User: The target is the mRNA interferase toxin of the gammaproteobacterial HigB-HigA toxin-antitoxin system.

Target sequence: MHVIAKEAFERAIRQFPHDKTALLATYRALKESEYPTPETLKQTFASLDNFRFRHKWWVINIGGNNLRLIAYINFVNKRVFVKHIVTHTEYDKLNAYYRRHAQ

Starting nanobody, numbered sequentially along the chain: QLQLVETGGGLVKPGGSLRLSCVVSGFDEDYLGLAWVRQAPGKELEWVSSIELEDGYAYYEDSVKGRFTISTDNAKNTLYLQMSSLKPEDTAVYYCARALNLFGDSRDGFAHWGQGTQVTVSS

Modelled complex:
């Protein structure tokens, strides 16, 4: 997949250095393979789930339950737009925000 | 290289309107979206608004909500900022930039791509 952008993972590694190995593994798995459907992506990332409040937004766990990746994914043009990489606690706050601003 | 050229600035009275344009040209670089940032004289850069590529969601700094509208015209590779109900505190140089974050976090950074366009709101 074409990952937009690597800088989001680099920022996450600086912010969450204990999760560096998991962040690099996630980035490489997204960058180095193509996933034509959500089902094929879920075979690599078992935690893959929809983000309820935005169309075509997805959530993947990184480092077990430590971090959440939120991304818009176009499975046709094979692009991943990284929206957030956050802790579980910050993810709950983003959920509340996006629920209030669902459009 | 991605190139961004801002136009549409000028002198306007309080309560007036302007539309800023940003023409995006050059080869493709990957970016999350586009943004407007501004710098008033002697002040730090301030995020104004962002728009996400492909999914088209827009975000606004609180002081401009309801007065400013960000939009794109993909056929013309152009970003717009429609400004209305302009106030003297909106006086600044306005830049369009590549957005690396949705909410204007200063740690995420914005790149200045053009020379900016001056907006002056004078009573």
């Amino acid at each position: 997949m074409h990952v937009i952008a690597k800088e989001a993972f680099e920022r996450a590694i600086r912010q969450f250095p204990h999760d560096k190995t998991a962040l690099l593994a996630t980035y490489r798995a997204l960058k180095e393979s193509e996933y034509p459907t959500p089902e094929t992506l879920k075979q690599t990332f078992a935690s893959l789930d929809n983000f309820r409040f935005r169309h075509k937004w997805w959530v993947i766990n990184i480092g077990g339950n430590n971090l959440r990746l939120i991304a818009y994914i176009n499975f046709v043009n094979k692009r991943v737009f990284v929206k957030h990489i956050v802790t579980h606690t910050e993810y709950d706050k983003l959920n509340a925000y996006y629920r209030r601003h669902a459009q | 290289q991605l190139q961004l050229v801002e136009t549409g600035g000028g002198l306007v009275k309080p309560g007036g309107s302007l539309r800023l344009s940003c023409v995006v040209s050059g080869f493709d670089e990957d970016y999350l979206g586009l943004a407007w940032v501004r710098q008033a004289p002697g002040k730090e850069l301030e995020w104004v608004s962002s728009i996400e590529l492909e999914d088209g969601y827009a975000y606004y700094e609180d002081s401009v909500k309801g007065r400013f509208t960000i939009s794109t015209d993909n056929a013309k590779n152009t970003l717009y900022l429609q400004m209305s109900s302009l106030k003297p505190e909106d006086t600044a140089v306005y830049y369009c930039a590549r957005a690396l974050n949705l909410f204007g976090d200063s740690r995420d950074g914005f790149a200045h791509w053009g020379q900016g366009t001056q907006v002056t709101v004078s009573s």

Advisor: All structures and outcomes here are computed, and none is confirmed by experiment.

User: Tell me if the binder substitution E54L compromises binding.

Advisor: Yes, predicted binding is severely compromised. In CDR2, E54 rests against target Y72 and F81 and hydrogen-bonds to target N77. With leucine, the binder has no reliable placement, which suggests that hydrophobic bulk cannot replace the polar tip. The start remains the reference, the best design so far.

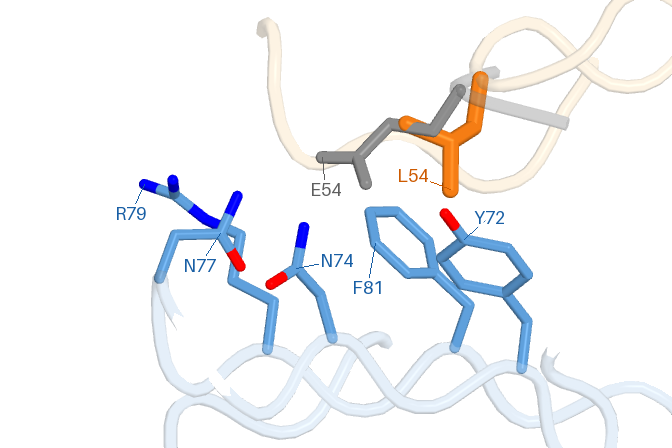
E54L near target Y72, N77 and F81, with the old side chain gray, the new one orange and target residues blue. Throughout, dashed lines are the polar contacts of just the one model drawn; the text follows the consensus of the predictions, so the two can differ.

User: Would the E52Q variant be expected to bind less well than the reference?

Advisor: Yes, far weaker binding is predicted. Binder E52 forms salt bridges with target R54 and K83. Glutamine is similar in size but neutral, and no convincing complex emerges, so the negative charge probably matters.

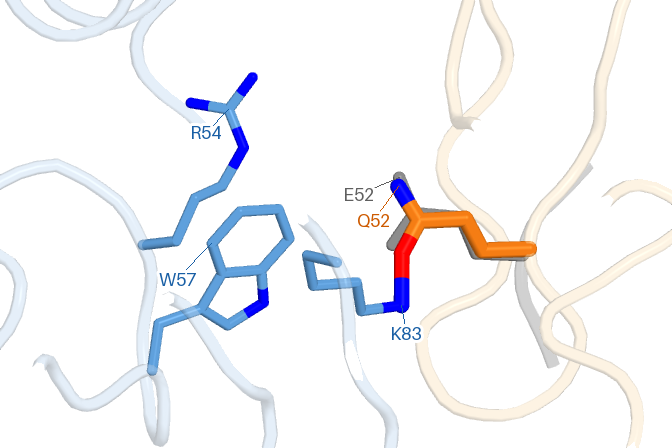
E52Q beside target R54, W57 and K83.

User: Does D30N improve predicted affinity for the target?

Advisor: No, predicted affinity is about steady. In CDR1, D30 hydrogen-bonds to target H2 and lies against H2 and I4. Asparagine only grazes these and target A5, apparently at little cost. The reference keeps D30.

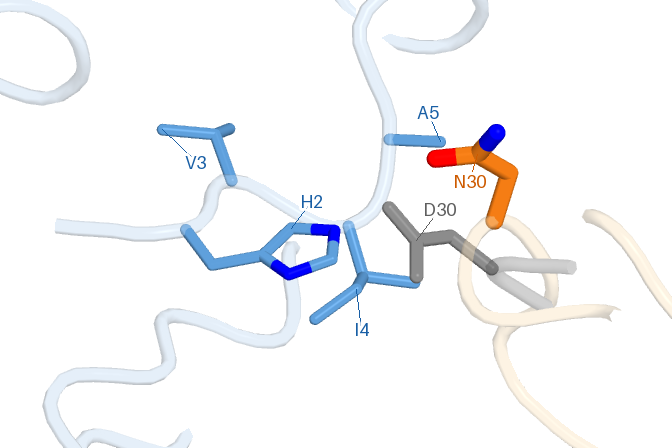
D30N with target H2, I4 and A5.

User: Suppose Y59T were present. Would this become a poorer binder?

Advisor: Yes, a poorer one is predicted. Binder Y59 hydrogen-bonds to target R54, while the threonine variant cannot be placed with confidence. Threonine also has a hydroxyl, but presumably lacks the reach.

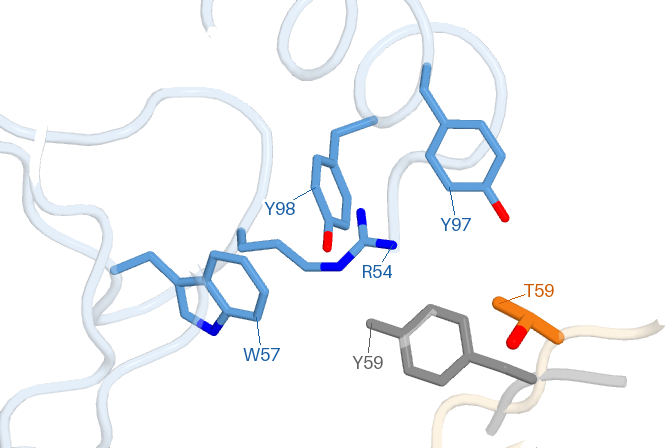
Y59T near target R54, Y97 and Y98.

User: Tell me if L32V compromises binding.

Advisor: Yes, modelled binding is weaker. Binder L32 leans on the ring of target F81, and valine leaves the binding geometry uncertain. Its shorter, branched side chain may not span the gap.

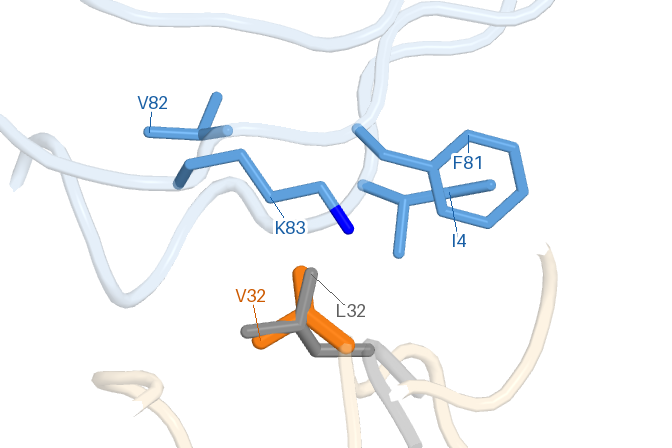
L32V alongside target F81, V82 and K83.

User: Is the Y31I variant predicted to bind less well than the reference?

Advisor: No, better binding is expected, and Y31I is carried forward. Both tyrosine and isoleucine only brush target I4 and F81, so the local contacts do not explain it. Elsewhere, binder D30 and D105 gain salt bridges to target R79 and R11, respectively, and binder L100 meets target E7, while binder L32 leaves target F81. The benefit may come indirectly, from how the loops settle.

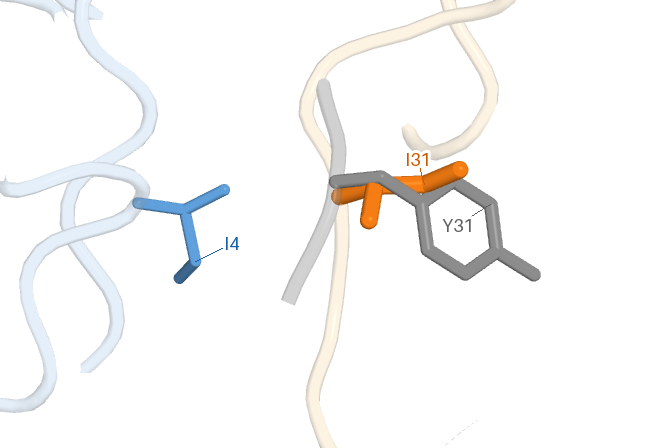
Y31I next to target I4.

User: Can you tell me whether L32N improves computed affinity?

Advisor: Yes, predicted affinity improves, making Y31I+L32N the reference. Before this substitution, binder L32 lies against target K83. Asparagine touches target F81 and hydrogen-bonds to K83 and the V82 backbone. An amide can pair with a strand's polar groups, as leucine and valine cannot, which may explain the gain.

Binder W47 and Y60 also pick up target Y97, and binder Y59 reaches target Y98, although binder D30 and D55 lose salt bridges.

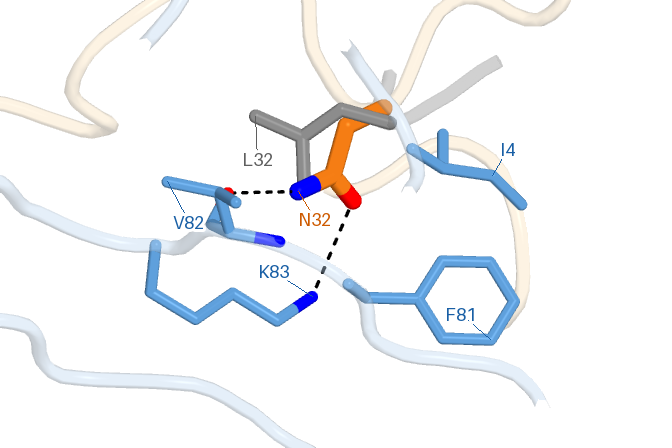
L32N with target F81, V82 and K83.

User: Suppose N32W were present. Would the binder be poorer?

Advisor: Yes, far poorer in the prediction. Binder N32 bonds to target V82 and K83, whereas tryptophan yields no dependable complex. Its large ring probably crowds the strand and cannot reproduce the amide's bonds.

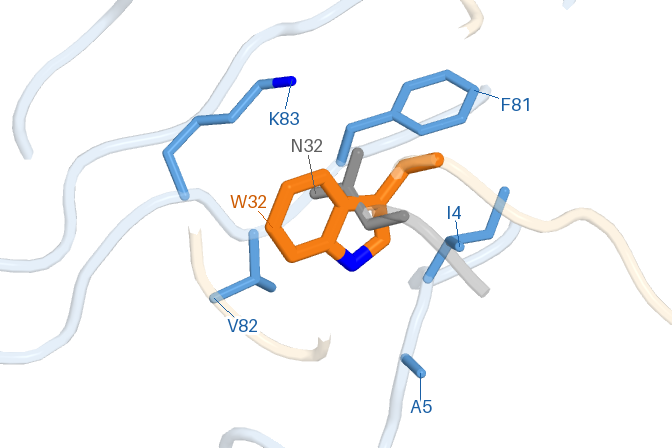
N32W near target I4, F81, V82 and K83.

User: Tell me if L100I compromises binding.

Advisor: Yes, computed binding suffers. In CDR3, L100 covers E7, A8 and R11 on a target helix, while isoleucine keeps only E7 and A8. Binder S106 and D108 pick up target R11, but binder N101 loses target H84 and its bond to the I85 backbone. Branching nearer the main chain may disturb the loop.

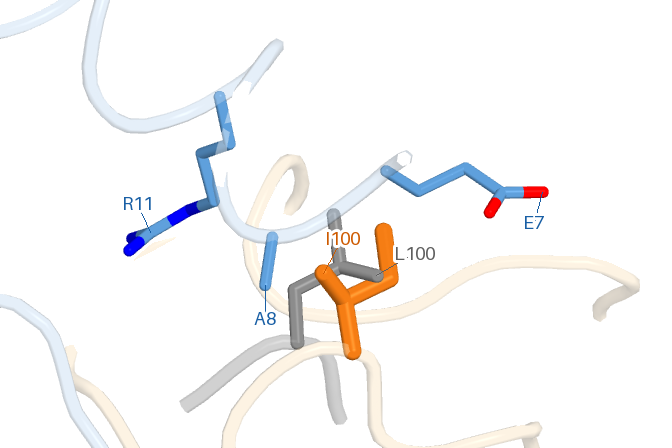
L100I against target E7, A8 and R11.

User: Would weaker binding be expected from D30G?

Advisor: Yes, much weaker binding is predicted. Glycine loses the hydrogen bond to target H2 and scarcely reaches I4. Binder framework contacts with target Y97 and R100 also go, despite some new packing elsewhere. Since asparagine is tolerated in an earlier round without that bond, glycine's flexibility or missing side chain is the likelier cause.

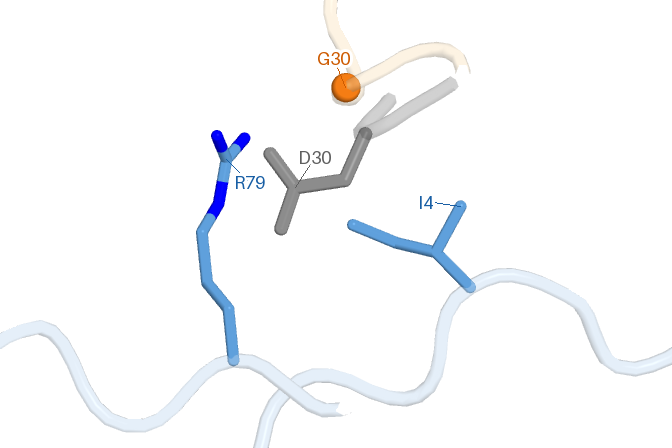
D30G near target I4 and R79, with the old binder laid onto the new pose.

User: Does Y59M improve modelled affinity?

Advisor: No, predicted affinity drops sharply. In this reference, binder Y59 bonds to target R54 and nestles against target Y97 and Y98. Methionine gives no trustworthy placement, suggesting that a flexible chain is a poor substitute for the ring and its hydroxyl.

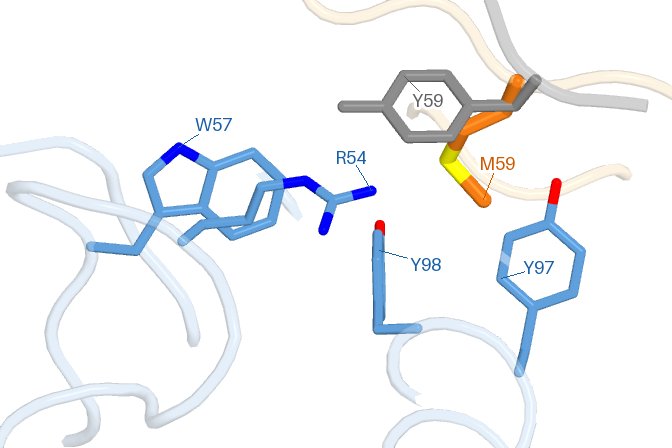
Y59M beside target R54, Y97 and Y98.

User: Suppose the binder carried E52W. Would it be a poorer one?

Advisor: Yes, a much poorer one is expected. Binder E52 pairs with target R54 and K83, and with tryptophan no clear binding mode appears. Bulk may contribute, but the glutamine result suggests that losing the charge is enough.

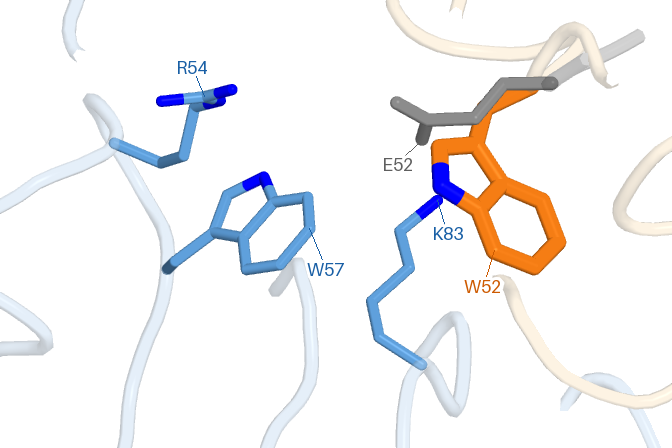
E52W with target R54, W57 and K83.

User: Tell me if D30P compromises binding.

Advisor: Yes, it is predicted to. Proline contacts target H2 and I4 but lacks aspartate's hydrogen bond to H2. The binder's CDR3 also loses contacts with target E7 and H84. Proline may restrict CDR1 in a way that alters the wider fit.

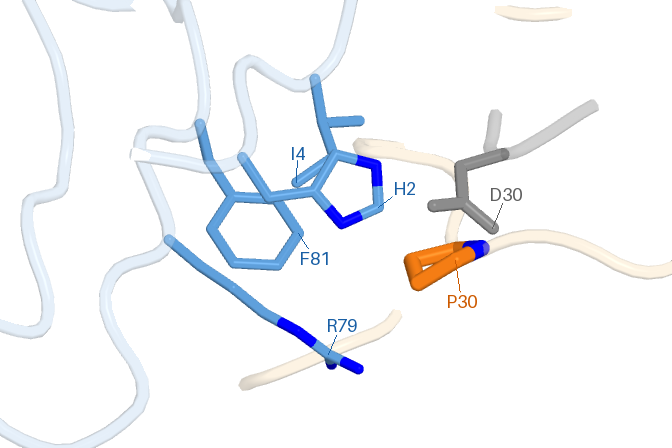
D30P near target H2 and I4.

User: Would the E52D variant be predicted to bind less well than the reference?

Advisor: No, better binding is expected, and E52D joins the reference. Glutamate bridges to target R54 and K83, aspartate only to K83. However, binder E54 gains its own salt bridge to K83 and regains target Y72, while binder N32 loses its K83 bond and binder Y57 leaves target R54. The shorter acid may let both carboxylates gather around that lysine.

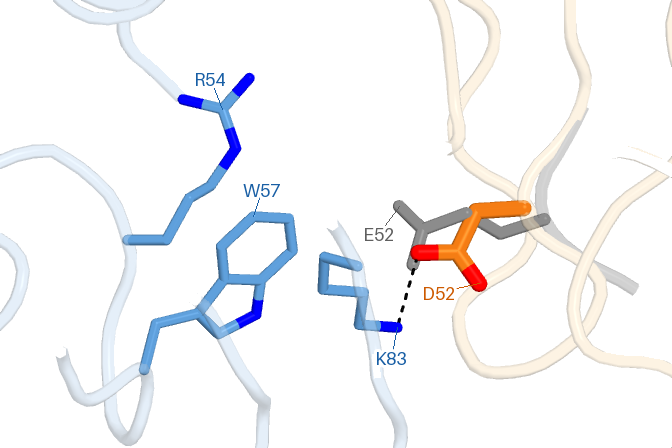
E52D beside target R54, W57 and K83.

User: Can you tell me whether L102Y improves predicted affinity?

Advisor: No, computed affinity falls steeply. Binder L102 lies along target K83, and their backbones share a hydrogen bond. Tyrosine keeps the contact but loses the bond, and the binder shifts. Some new contacts form, but binder N32 leaves target F81 and binder Y60 loses its bond to target Y97. The ring may be too large for the original fit.

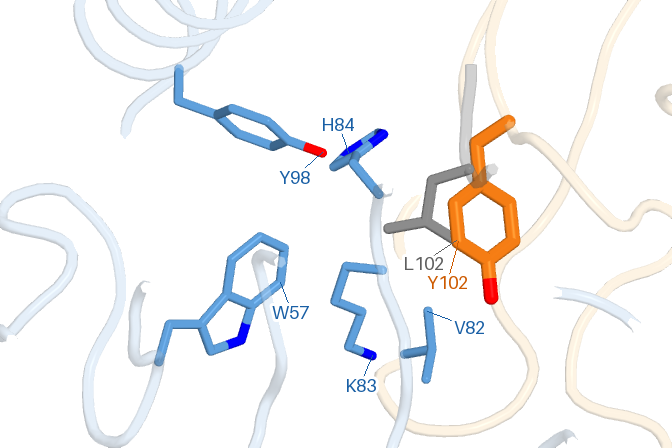
L102Y among target W57, K83, H84 and Y98.

User: Suppose Y59V were present. Would binding be poorer?

Advisor: Yes, it is modelled as far poorer. Binder Y59 sits against target Y97 and Y98, whereas valine holds no consistent contact. The binder moves, losing contacts with target F81, K83 and H101. Together with threonine and methionine, this points to a need for tyrosine's long aromatic side chain.

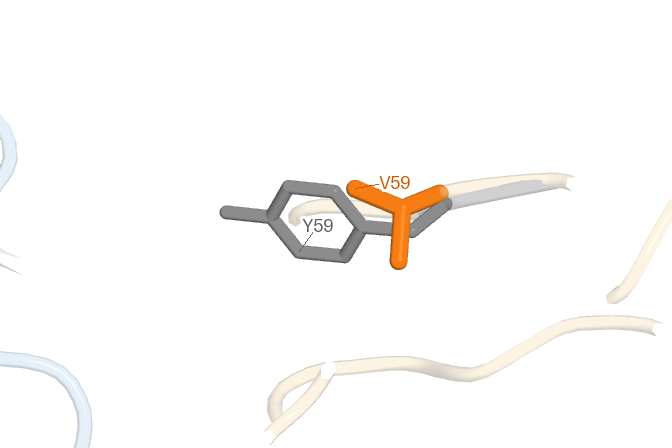
Y59V, with the old binder laid onto the new pose and no target residue close enough to draw.

User: Tell me if L102N compromises binding.

Advisor: Yes, predicted binding weakens. Asparagine hydrogen-bonds to target Y98 but gives up leucine's packing and backbone bond with target K83. Binder N101 also loses its bond to the target I85 backbone. Leucine seems to hold CDR3 against this strand better than either replacement.

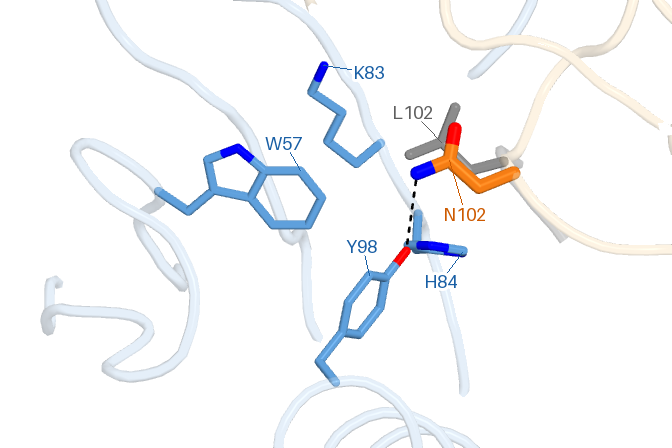
L102N near target K83, H84 and Y98.

User: Which design is best overall?

Advisor: Y31I+L32N+E52D, which has a confidently modelled interface and is predicted to bind far better than the start.

Its sequence: QLQLVETGGGLVKPGGSLRLSCVVSGFDEDINGLAWVRQAPGKELEWVSSIDLEDGYAYYEDSVKGRFTISTDNAKNTLYLQMSSLKPEDTAVYYCARALNLFGDSRDGFAHWGQGTQVTVSS

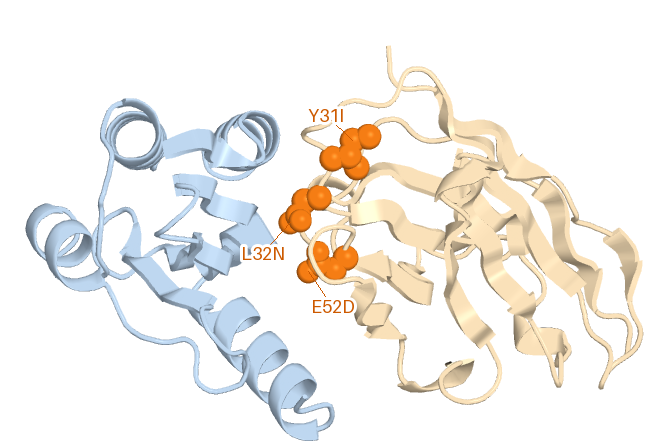
The whole final complex, with the target pale blue, the binder pale orange and side chains that differ from the start as orange spheres.

User: What does this target want from a binder?

Advisor: The predictions favor a close fit along the target strand from F81 to I85. On the binder, that means a small amide at 32 to bond with the backbone, acids at 52 and 54 around target K83, preferably aspartate at 52, and leucine at 102.

On the target's helices, they favor binder Y59 against target Y97 and Y98, which the untested binder F103 also contacts, and binder L100 across target E7, A8 and R11. In CDR1, isoleucine is preferred to tyrosine at 31, and aspartate suits 30, with asparagine comparable in the starting design.

They disfavor removing either acid's charge at 52 or 54, glycine or proline at 30, valine or tryptophan at 32, nonaromatic residues at 59, isoleucine at 100, and tyrosine or asparagine at 102.